# Reading a minibinder's interface with an Anopheles protein

The target is an AGAP009078-PA-like protein from Anopheles mosquitoes, possibly a single domain of it. The site considered here spans helices, strands and loops, with a mix of nonpolar and charged side chains.

Target sequence: MANARQSTLLIYRQQDKVQQVQDQLFEVAIKYVGKGHVIFFTLERFERFTESALAQFSDMFKNIIFYYVQSIDKLMEKLVDLQRWENCIPAMIIVDSLDSMTITGDCQSSEHALVMAYLADTAKILSAKLKSVCKCIAAVSDVAYNDFPVELYVKECYVLNAEKLSGFSDIMHVLAEMTYQQ

Starting binder, 66 residues: SRKEELMEKMLVLIINIMEIINQFMFDVEHNAGDDEKIKEFKEEFEEMYNETMEDLEEAIKEYEEV

Modelled complex:
Amino acid sequence: MANARQSTLLIYRQQDKVQQVQDQLFEVAIKYVGKGHVIFFTLERFERFTESALAQFSDMFKNIIFYYVQSIDKLMEKLVDLQRWENCIPAMIIVDSLDSMTITGDCQSSEHALVMAYLADTAKILSAKLKSVCKCIAAVSDVAYNDFPVELYVKECYVLNAEKLSGFSDIMHVLAEMTYQQ
Amino acid sequence: SRKEELMEKMLVLIINIMEIINQFMFDVEHNAGDDEKIKEFKEEFEEMYNETMEDLEEAIKEYEEV
Repeated sequence: MANARQSTLLIYRQQDKVQQVQDQLFEVAIKYVGKGHVIFFTLERFERFTESALAQFSDMFKNIIFYYVQSIDKLMEKLVDLQRWENCIPAMIIVDSLDSMTITGDCQSSEHALVMAYLADTAKILSAKLKSVCKCIAAVSDVAYNDFPVELYVKECYVLNAEKLSGFSDIMHVLAEMTYQQ
Repeated sequence: SRKEELMEKMLVLIINIMEIINQFMFDVEHNAGDDEKIKEFKEEFEEMYNETMEDLEEAIKEYEEV
């Protein structure tokens, strides 16, 4: 019944695909600004913007909210805060470099699974307030994913291998399968 | 050219400053009435804003020297 598990997507990618996946996630965010706000969690401010991003600067500025988080603990704190929001409920949450955030425990992969569980819970709460699907995407290294396949520990989420992506449209196809059932 | 590189850097820094302001306004709006949270956001905002303004001021000085 609740769409929280079916509204999360994990993308795993090799180290040489980090920038490519970030660019694709940014393009996805831009496509979703018409559906509502997008919350984009990343490590650091962008040092460059493409001509496409600059051409869409006004929409980007108004509708994509960037949070720069360097640790899993801070990310989870922000996700809990999002659950309290009553206005400007996001239609999408993106975490683009989960594997680059610092951890507090011994196992990076298990903390990534915990984040995916928090994303699913956050998506469920926000979807109910939005009365539509709040779609969540996280990206992680293939090394971390191979050590601890998140879908074994977090109820059903979509998983994509970045090596099989030809562009952001493949991501958009998976997102289109995420529907809200009342 | 060096001047073109510095102009692009200044543009990115200005965009980042505008984004920092937008983030602060968004956080305050969503936490109205929670004085402790607003104090935290103000401190984060001031840190990010001051760091980025310092970078912008340095880029401007370098541009004027070229």

All structures and binding effects here are computed estimates, and none has been tested experimentally. Mutations are always in the binder, and each variant is compared with the parent, the best design so far. The first parent is the starting binder, which the modeling cannot place reliably on the target.

## 1. N22Y

N22, in the binder's first helix, has no established contacts. True or false: swapping its small amide for an aromatic ring changes predicted binding very little?

True. The variant still finds no definite position, so a larger side chain here seems insufficient to anchor it. The parent stays.

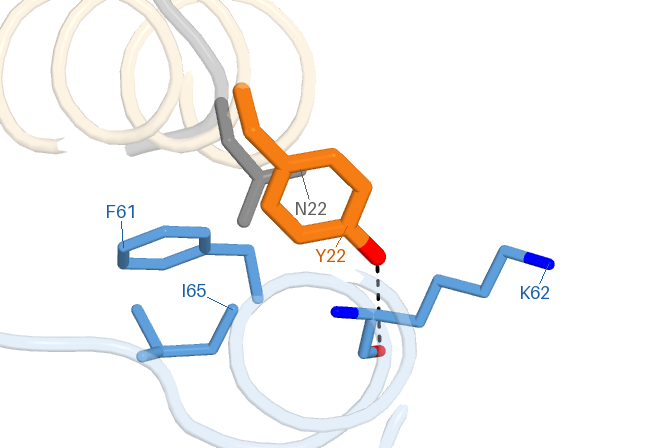
N22Y near target F61, K62 and I65, with the old side chain gray, the new one orange and target residues blue. These views use one predicted model apiece and draw its polar contacts as dashes; the discussion ignores those that don't recur across predictions.

## 2. Q23M+F41Y

Q23 lies in the first helix and F41 in the second, neither with known partners. Which direction does predicted binding move with Q23M+F41Y?

Sharply upward. The binder now docks, with M23 against target Y67, while Y41 rests on target K78 and hydrogen-bonds to target D81. Methionine offers a nonpolar surface to an aromatic ring, and tyrosine adds a hydroxyl that phenylalanine lacks. Either or both could explain the gain. This variant becomes the parent.

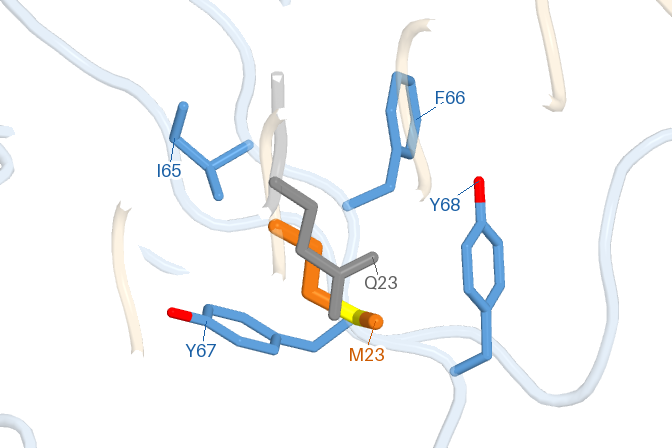
Q23M beside target I65, F66, Y67 and Y68.

## 3. M48I

M48, in the second helix, lies against target Y68. Does M48I make the modeled binder stickier?

Yes, stickier. I48 keeps that contact, perhaps fitting better because it is branched and less flexible. Elsewhere, binder H30 gains a hydrogen bond to the backbone of target N87, and target K78 trades its salt bridge with binder D27 for one with binder E44. M48I is carried forward.

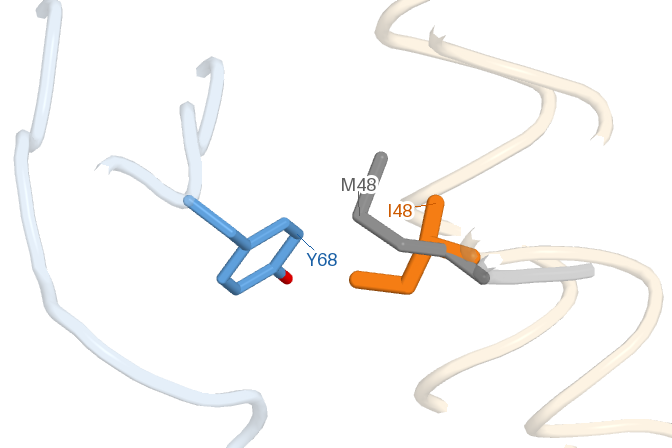
M48I next to target Y68.

## 4. L13N

L13, in the first helix, only grazes target R45. Could you tell me whether L13N improves predicted affinity?

No, it drops steeply, and the binder loses its defined placement. So faint a contact hardly explains this. Leucine may instead support the binder's own helices, a job for which polar asparagine is poorly suited. The parent stays.

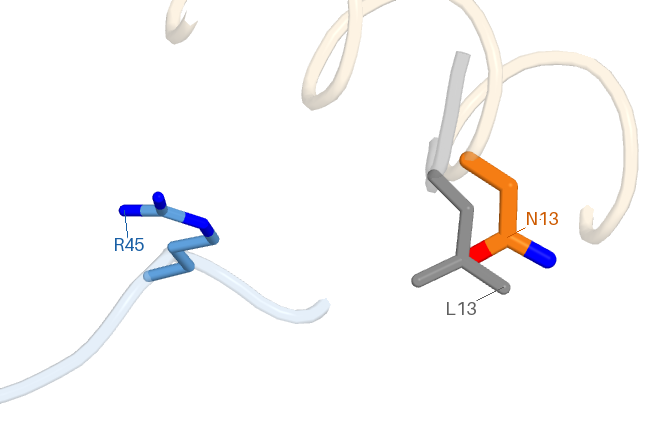
L13N near target R45.

## 5. L13R+E44R

L13 brushes target R45, while E44, in the second helix, forms salt bridges with target K74 and K78. Is there any predicted benefit from making both arginine?

None. The pair is a severe liability, leaving no reliable docking. Both mutations bring positive charge near positive target residues, and one also removes the leucine. Their effects cannot be separated here, and neither is kept.

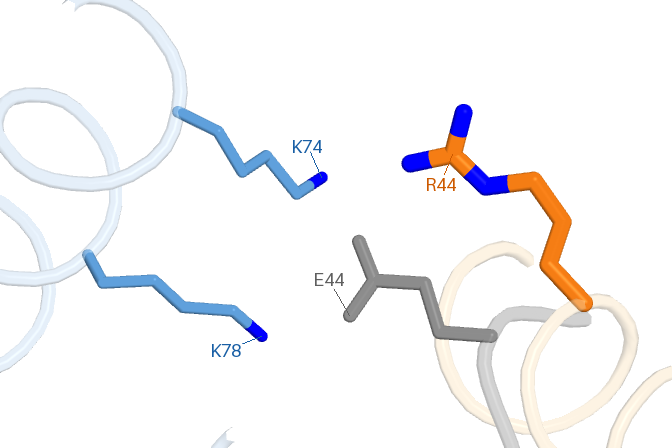
E44R near target K74 and K78, with the variant overlaid on the parent's pose.

## 6. D55N

D55, in the second helix, forms a salt bridge with target R45. Does D55N do anything to predicted binding at all?

Yes, it weakens it greatly, and the binder's position becomes uncertain. Asparagine is nearly the same shape as aspartate but neutral, which suggests that the charge is what counts opposite this arginine. D55 stays.

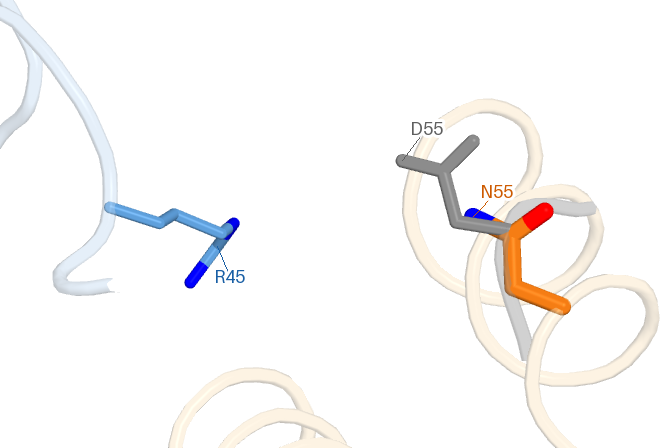
D55N facing target R45.

## 7. H30R

H30, late in the first helix, touches target W85 and N87 and hydrogen-bonds to the latter's side chain and backbone. True or false: H30R changes predicted binding very little?

False; it deteriorates. R30 touches both residues plus target C88 and retains a backbone hydrogen bond with N87, but the binder shifts. Binder E19 gains a salt bridge with target R45, while binder V12, M18 and D27 lose contacts with target R48, F57 and Y67, respectively. The long arginine may fit this loop only at a cost elsewhere. The parent stays.

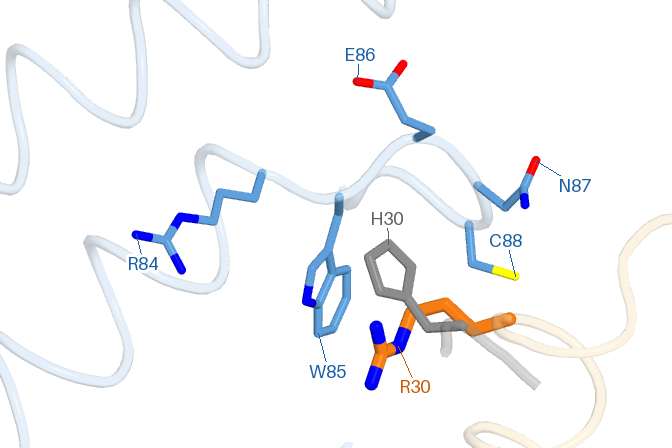
H30R beside the target stretch from R84 to C88.

## 8. I15P

I15, in the first helix, nestles against target F49 and F57. Which way does predicted binding move with I15P?

Far downward, with no dependable placement left. Proline offers these rings less nonpolar surface and cannot donate the backbone hydrogen bond a helix needs, so both packing and fold probably suffer. I15 stays.

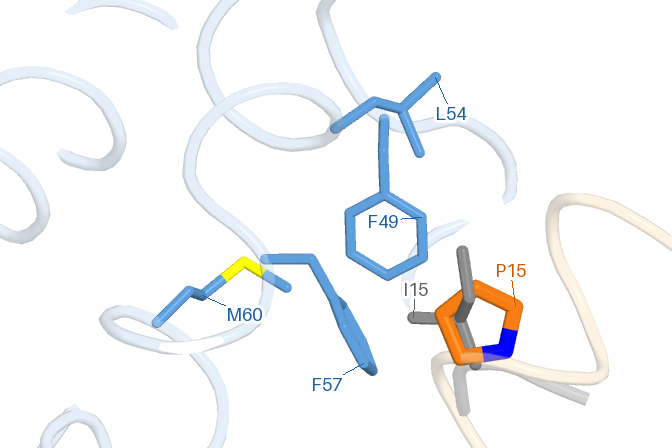
I15P near target F49, L54, F57 and M60, overlaid on the parent's pose.

## 9. F26M

F26, in the first helix, contacts target H37, I39, I65, W85 and C88. Does F26M make the modeled binder stickier?

No, much less sticky, and it no longer settles on the site. Methionine is also nonpolar, but a flexible chain probably cannot fill this pocket as a broad, rigid ring does. F26 stays.

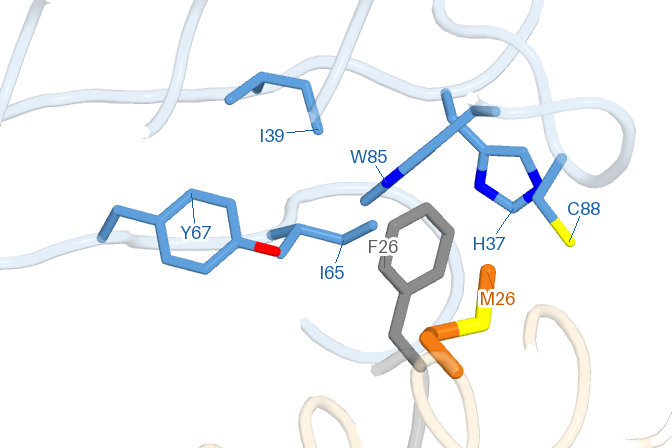
F26M among target H37, I39, I65, Y67, W85 and C88.

## 10. N16D

N16, in the first helix, touches target R45 and F49 and hydrogen-bonds to the backbone of target F46. Would you say N16D improves predicted affinity?

No, it falls heavily, and the docking becomes unreliable. An acid might seem welcome near an arginine, but aspartate lacks asparagine's hydrogen-bond donor, and partly burying a charge beside a phenylalanine is likely costly. N16 stays.

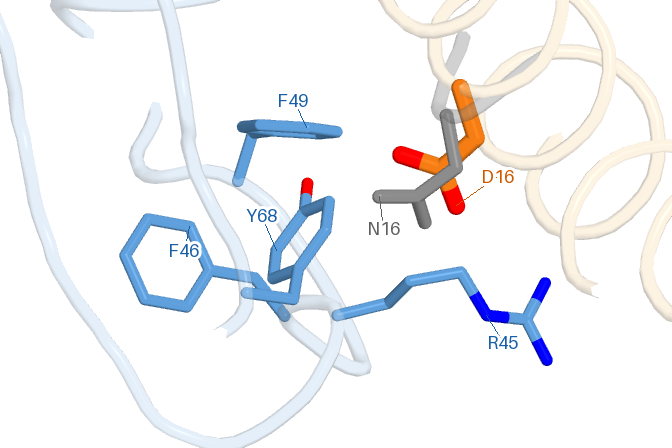
N16D near target R45, F46, F49 and Y68.

## 11. E44K

Binder E44 pairs with target K74 and K78. Is any binding benefit expected from E44K?

None. It is a major liability. K44 makes no lasting contact with the target, presumably because attraction to the lysines has turned into repulsion. This suggests that E44R could have contributed to the loss in variant 5. E44 stays.

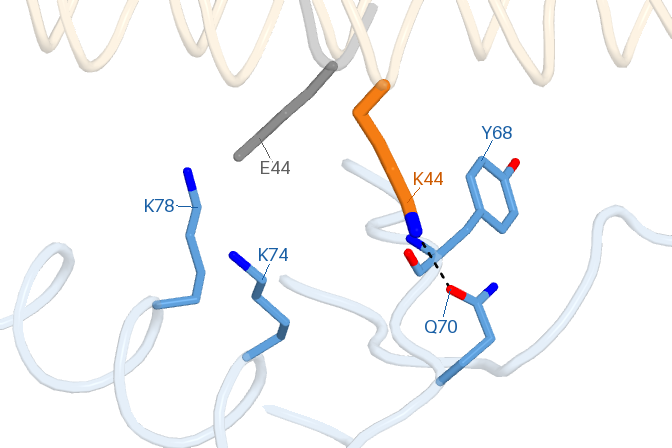
E44K near target Y68, Q70, K74 and K78.

## 12. D27P

D27, in the first helix, leans on target Y67 and hydrogen-bonds to it. Does D27P do anything to predicted binding?

Yes, it weakens it drastically, leaving the placement unresolved. Proline cannot reproduce the side-chain hydrogen bond and may distort the helix right beside binder F26. The parent stays.

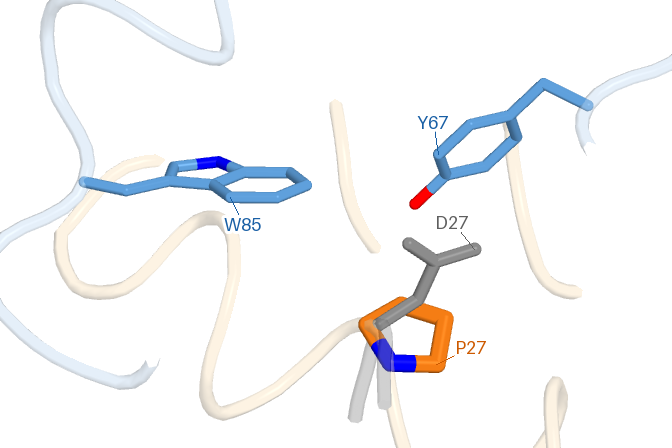
D27P near target Y67 and W85, overlaid on the parent's pose.

## 13. H30Q

Binder H30 sits against target W85 and hydrogen-bonds to target N87. True or false: H30Q changes predicted binding very little?

False; it deteriorates badly, and no clear docking remains. Glutamine can make similar hydrogen bonds, so the size of the loss hints that histidine's ring shape matters too. The mutation is dropped.

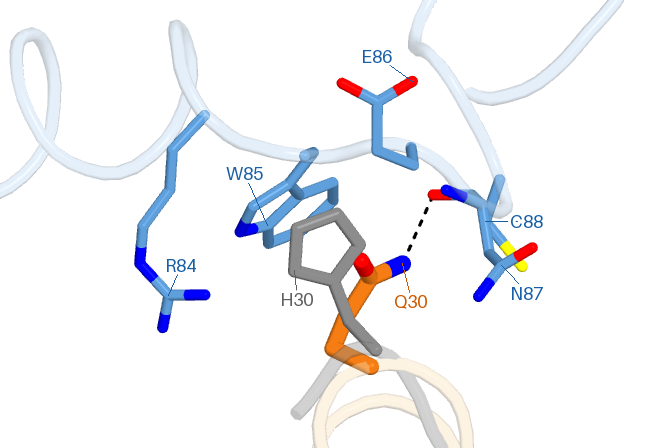
H30Q beside target R84, W85, E86, N87 and C88.

## 14. H30Y

The parent again supplies H30, with its contacts to target W85 and N87. Which direction does predicted binding move with H30Y?

Downward. Y30 touches target W85, N87 and C88 but makes no hydrogen bond to them. Binder K37 gains a contact with target D81, yet binder F26 loses target W85 and C88, and binder E19 loses its packing on target F61. The larger ring may crowd F26 away from its partners. H30 stays.

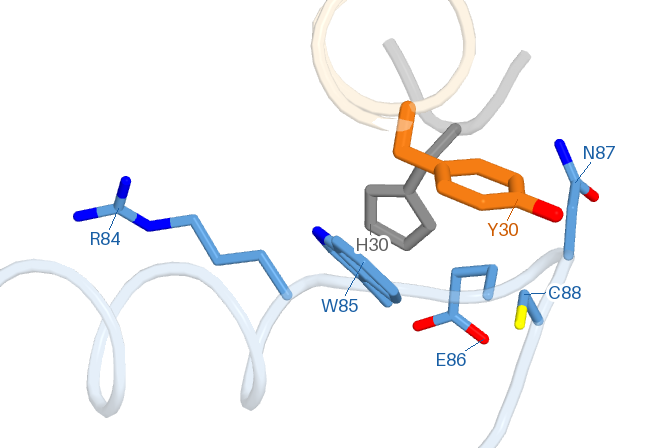
H30Y against the target stretch from R84 to C88.

## 15. E19A+H30Q

E19, in the first helix, touches target F61 and F66 and hydrogen-bonds to the backbone of F61, while H30 engages target W85 and N87. Does E19A+H30Q make the modeled binder stickier?

No, less sticky. A19 touches only target F61, and Q30 keeps both neighbors and the bond to the backbone of target N87. Binder M53 and L56 reach target F57, but binder V12 leaves target R48, and binder K37 loses its salt bridge to target D81. The drop is milder than with H30Q alone, so alanine may partly compensate. The pair is not kept.

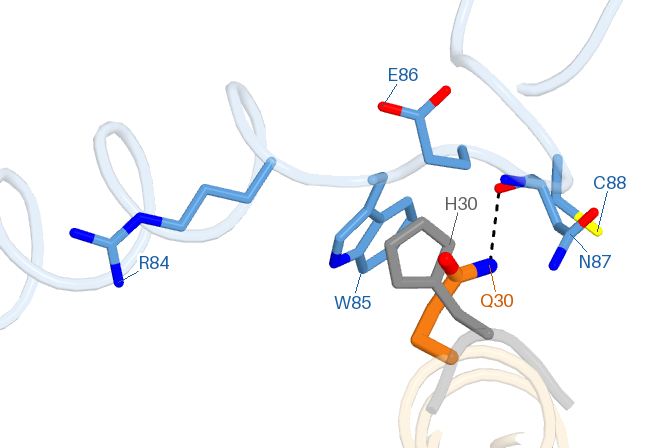
H30Q, in the double mutant, near target R84 through C88.

## 16. E19A

Binder E19 holds its charge beside target F61 and F66 while bonding to the backbone of F61. Can you tell whether E19A alone improves predicted affinity?

Yes, it improves. A19 touches both rings, and binder I20 now reaches target Y68, although binder H30 loses its bond to the backbone of target N87. Removing a charge from this aromatic patch probably repays the lost hydrogen bonds, and a small side chain may allow a closer approach. E19A joins the parent.

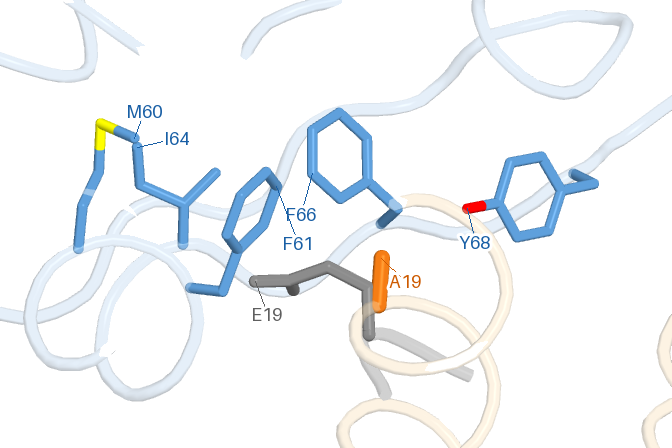
E19A near target M60, F61, I64, F66 and Y68.

## 17. A32P

A32 lies in the loop between the binder's helices and has no persistent target contact. Is there any predicted benefit from A32P?

Yes, there is. P32 makes no lasting contact either, but binder F26 gains packing on target I39, and binder N31 on target W85. The effect looks indirect: proline, disruptive within a helix, may stiffen this loop in a useful shape. A32P is carried forward.

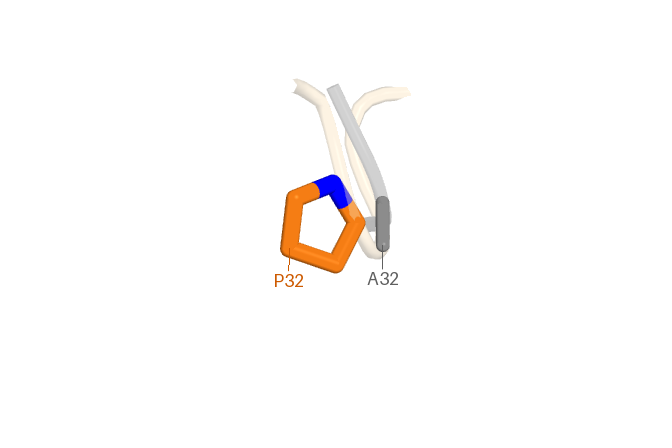
A32P, with no target residue close enough to be drawn.

## 18. I15V+N16L

In the first helix, I15 touches target F49, F57 and F61, while N16 touches target R45 and F49 and bonds to the backbone of target F46. Does I15V+N16L do anything to predicted binding?

Yes, it weakens it severely, and the binder has no trustworthy placement. Valine shortens the reach toward the phenylalanines, and leucine, like the aspartate tried earlier, cannot donate a side-chain hydrogen bond. Either could be responsible. The parent stays.

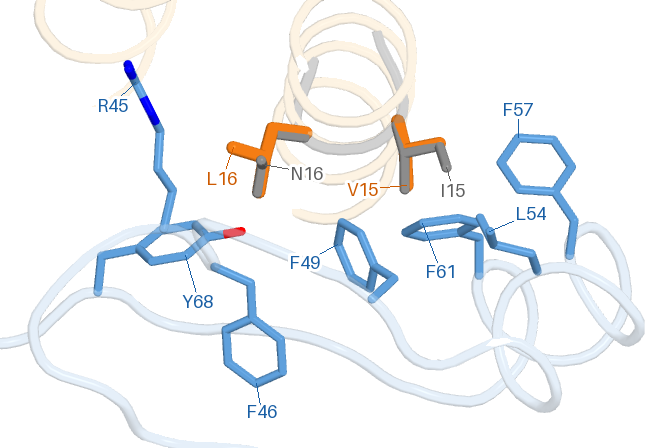
I15V+N16L near target R45, F46, F49, F57 and F61, overlaid on the parent's pose.

## What this target wants

The best design is variant 17, carrying E19A+Q23M+A32P+F41Y+M48I. It has a confidently modeled interface and is predicted to bind far better than the starting binder.

Final sequence: SRKEELMEKMLVLIINIMAIINMFMFDVEHNPGDDEKIKEYKEEFEEIYNETMEDLEEAIKEYEEV

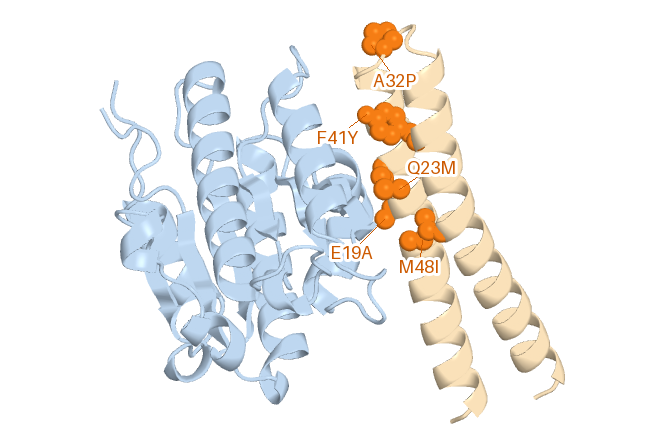
The final complex, with the target pale blue, the binder pale orange and the changed side chains as orange spheres.

The predictions favor nonpolar side chains against the target's aromatic residues. Binder I15 meets target F49, F57 and F61, a small A19 fits against target F61 and F66, and binder I20, M23 and I48 cover target Y67 and Y68. Binder F26 appears to need its ring for the pocket around target I39, I65 and W85, and histidine fares best of the residues tried at binder position 30.

Around this core, the models favor matched polar groups: the amide of binder N16 at the backbone of target F46, binder D27 at target Y67 and K78, and acids at binder positions 44 and 55 facing target K74 and R45. Binder Y41 hydrogen-bonds to target D81, though it was only tested together with M23.

The predictions argue against removing or reversing the charges at binder positions 44 and 55, placing acids at 16 or 19, making L13 polar, or putting proline into the first helix. They do favor proline at position 32, in the connecting loop.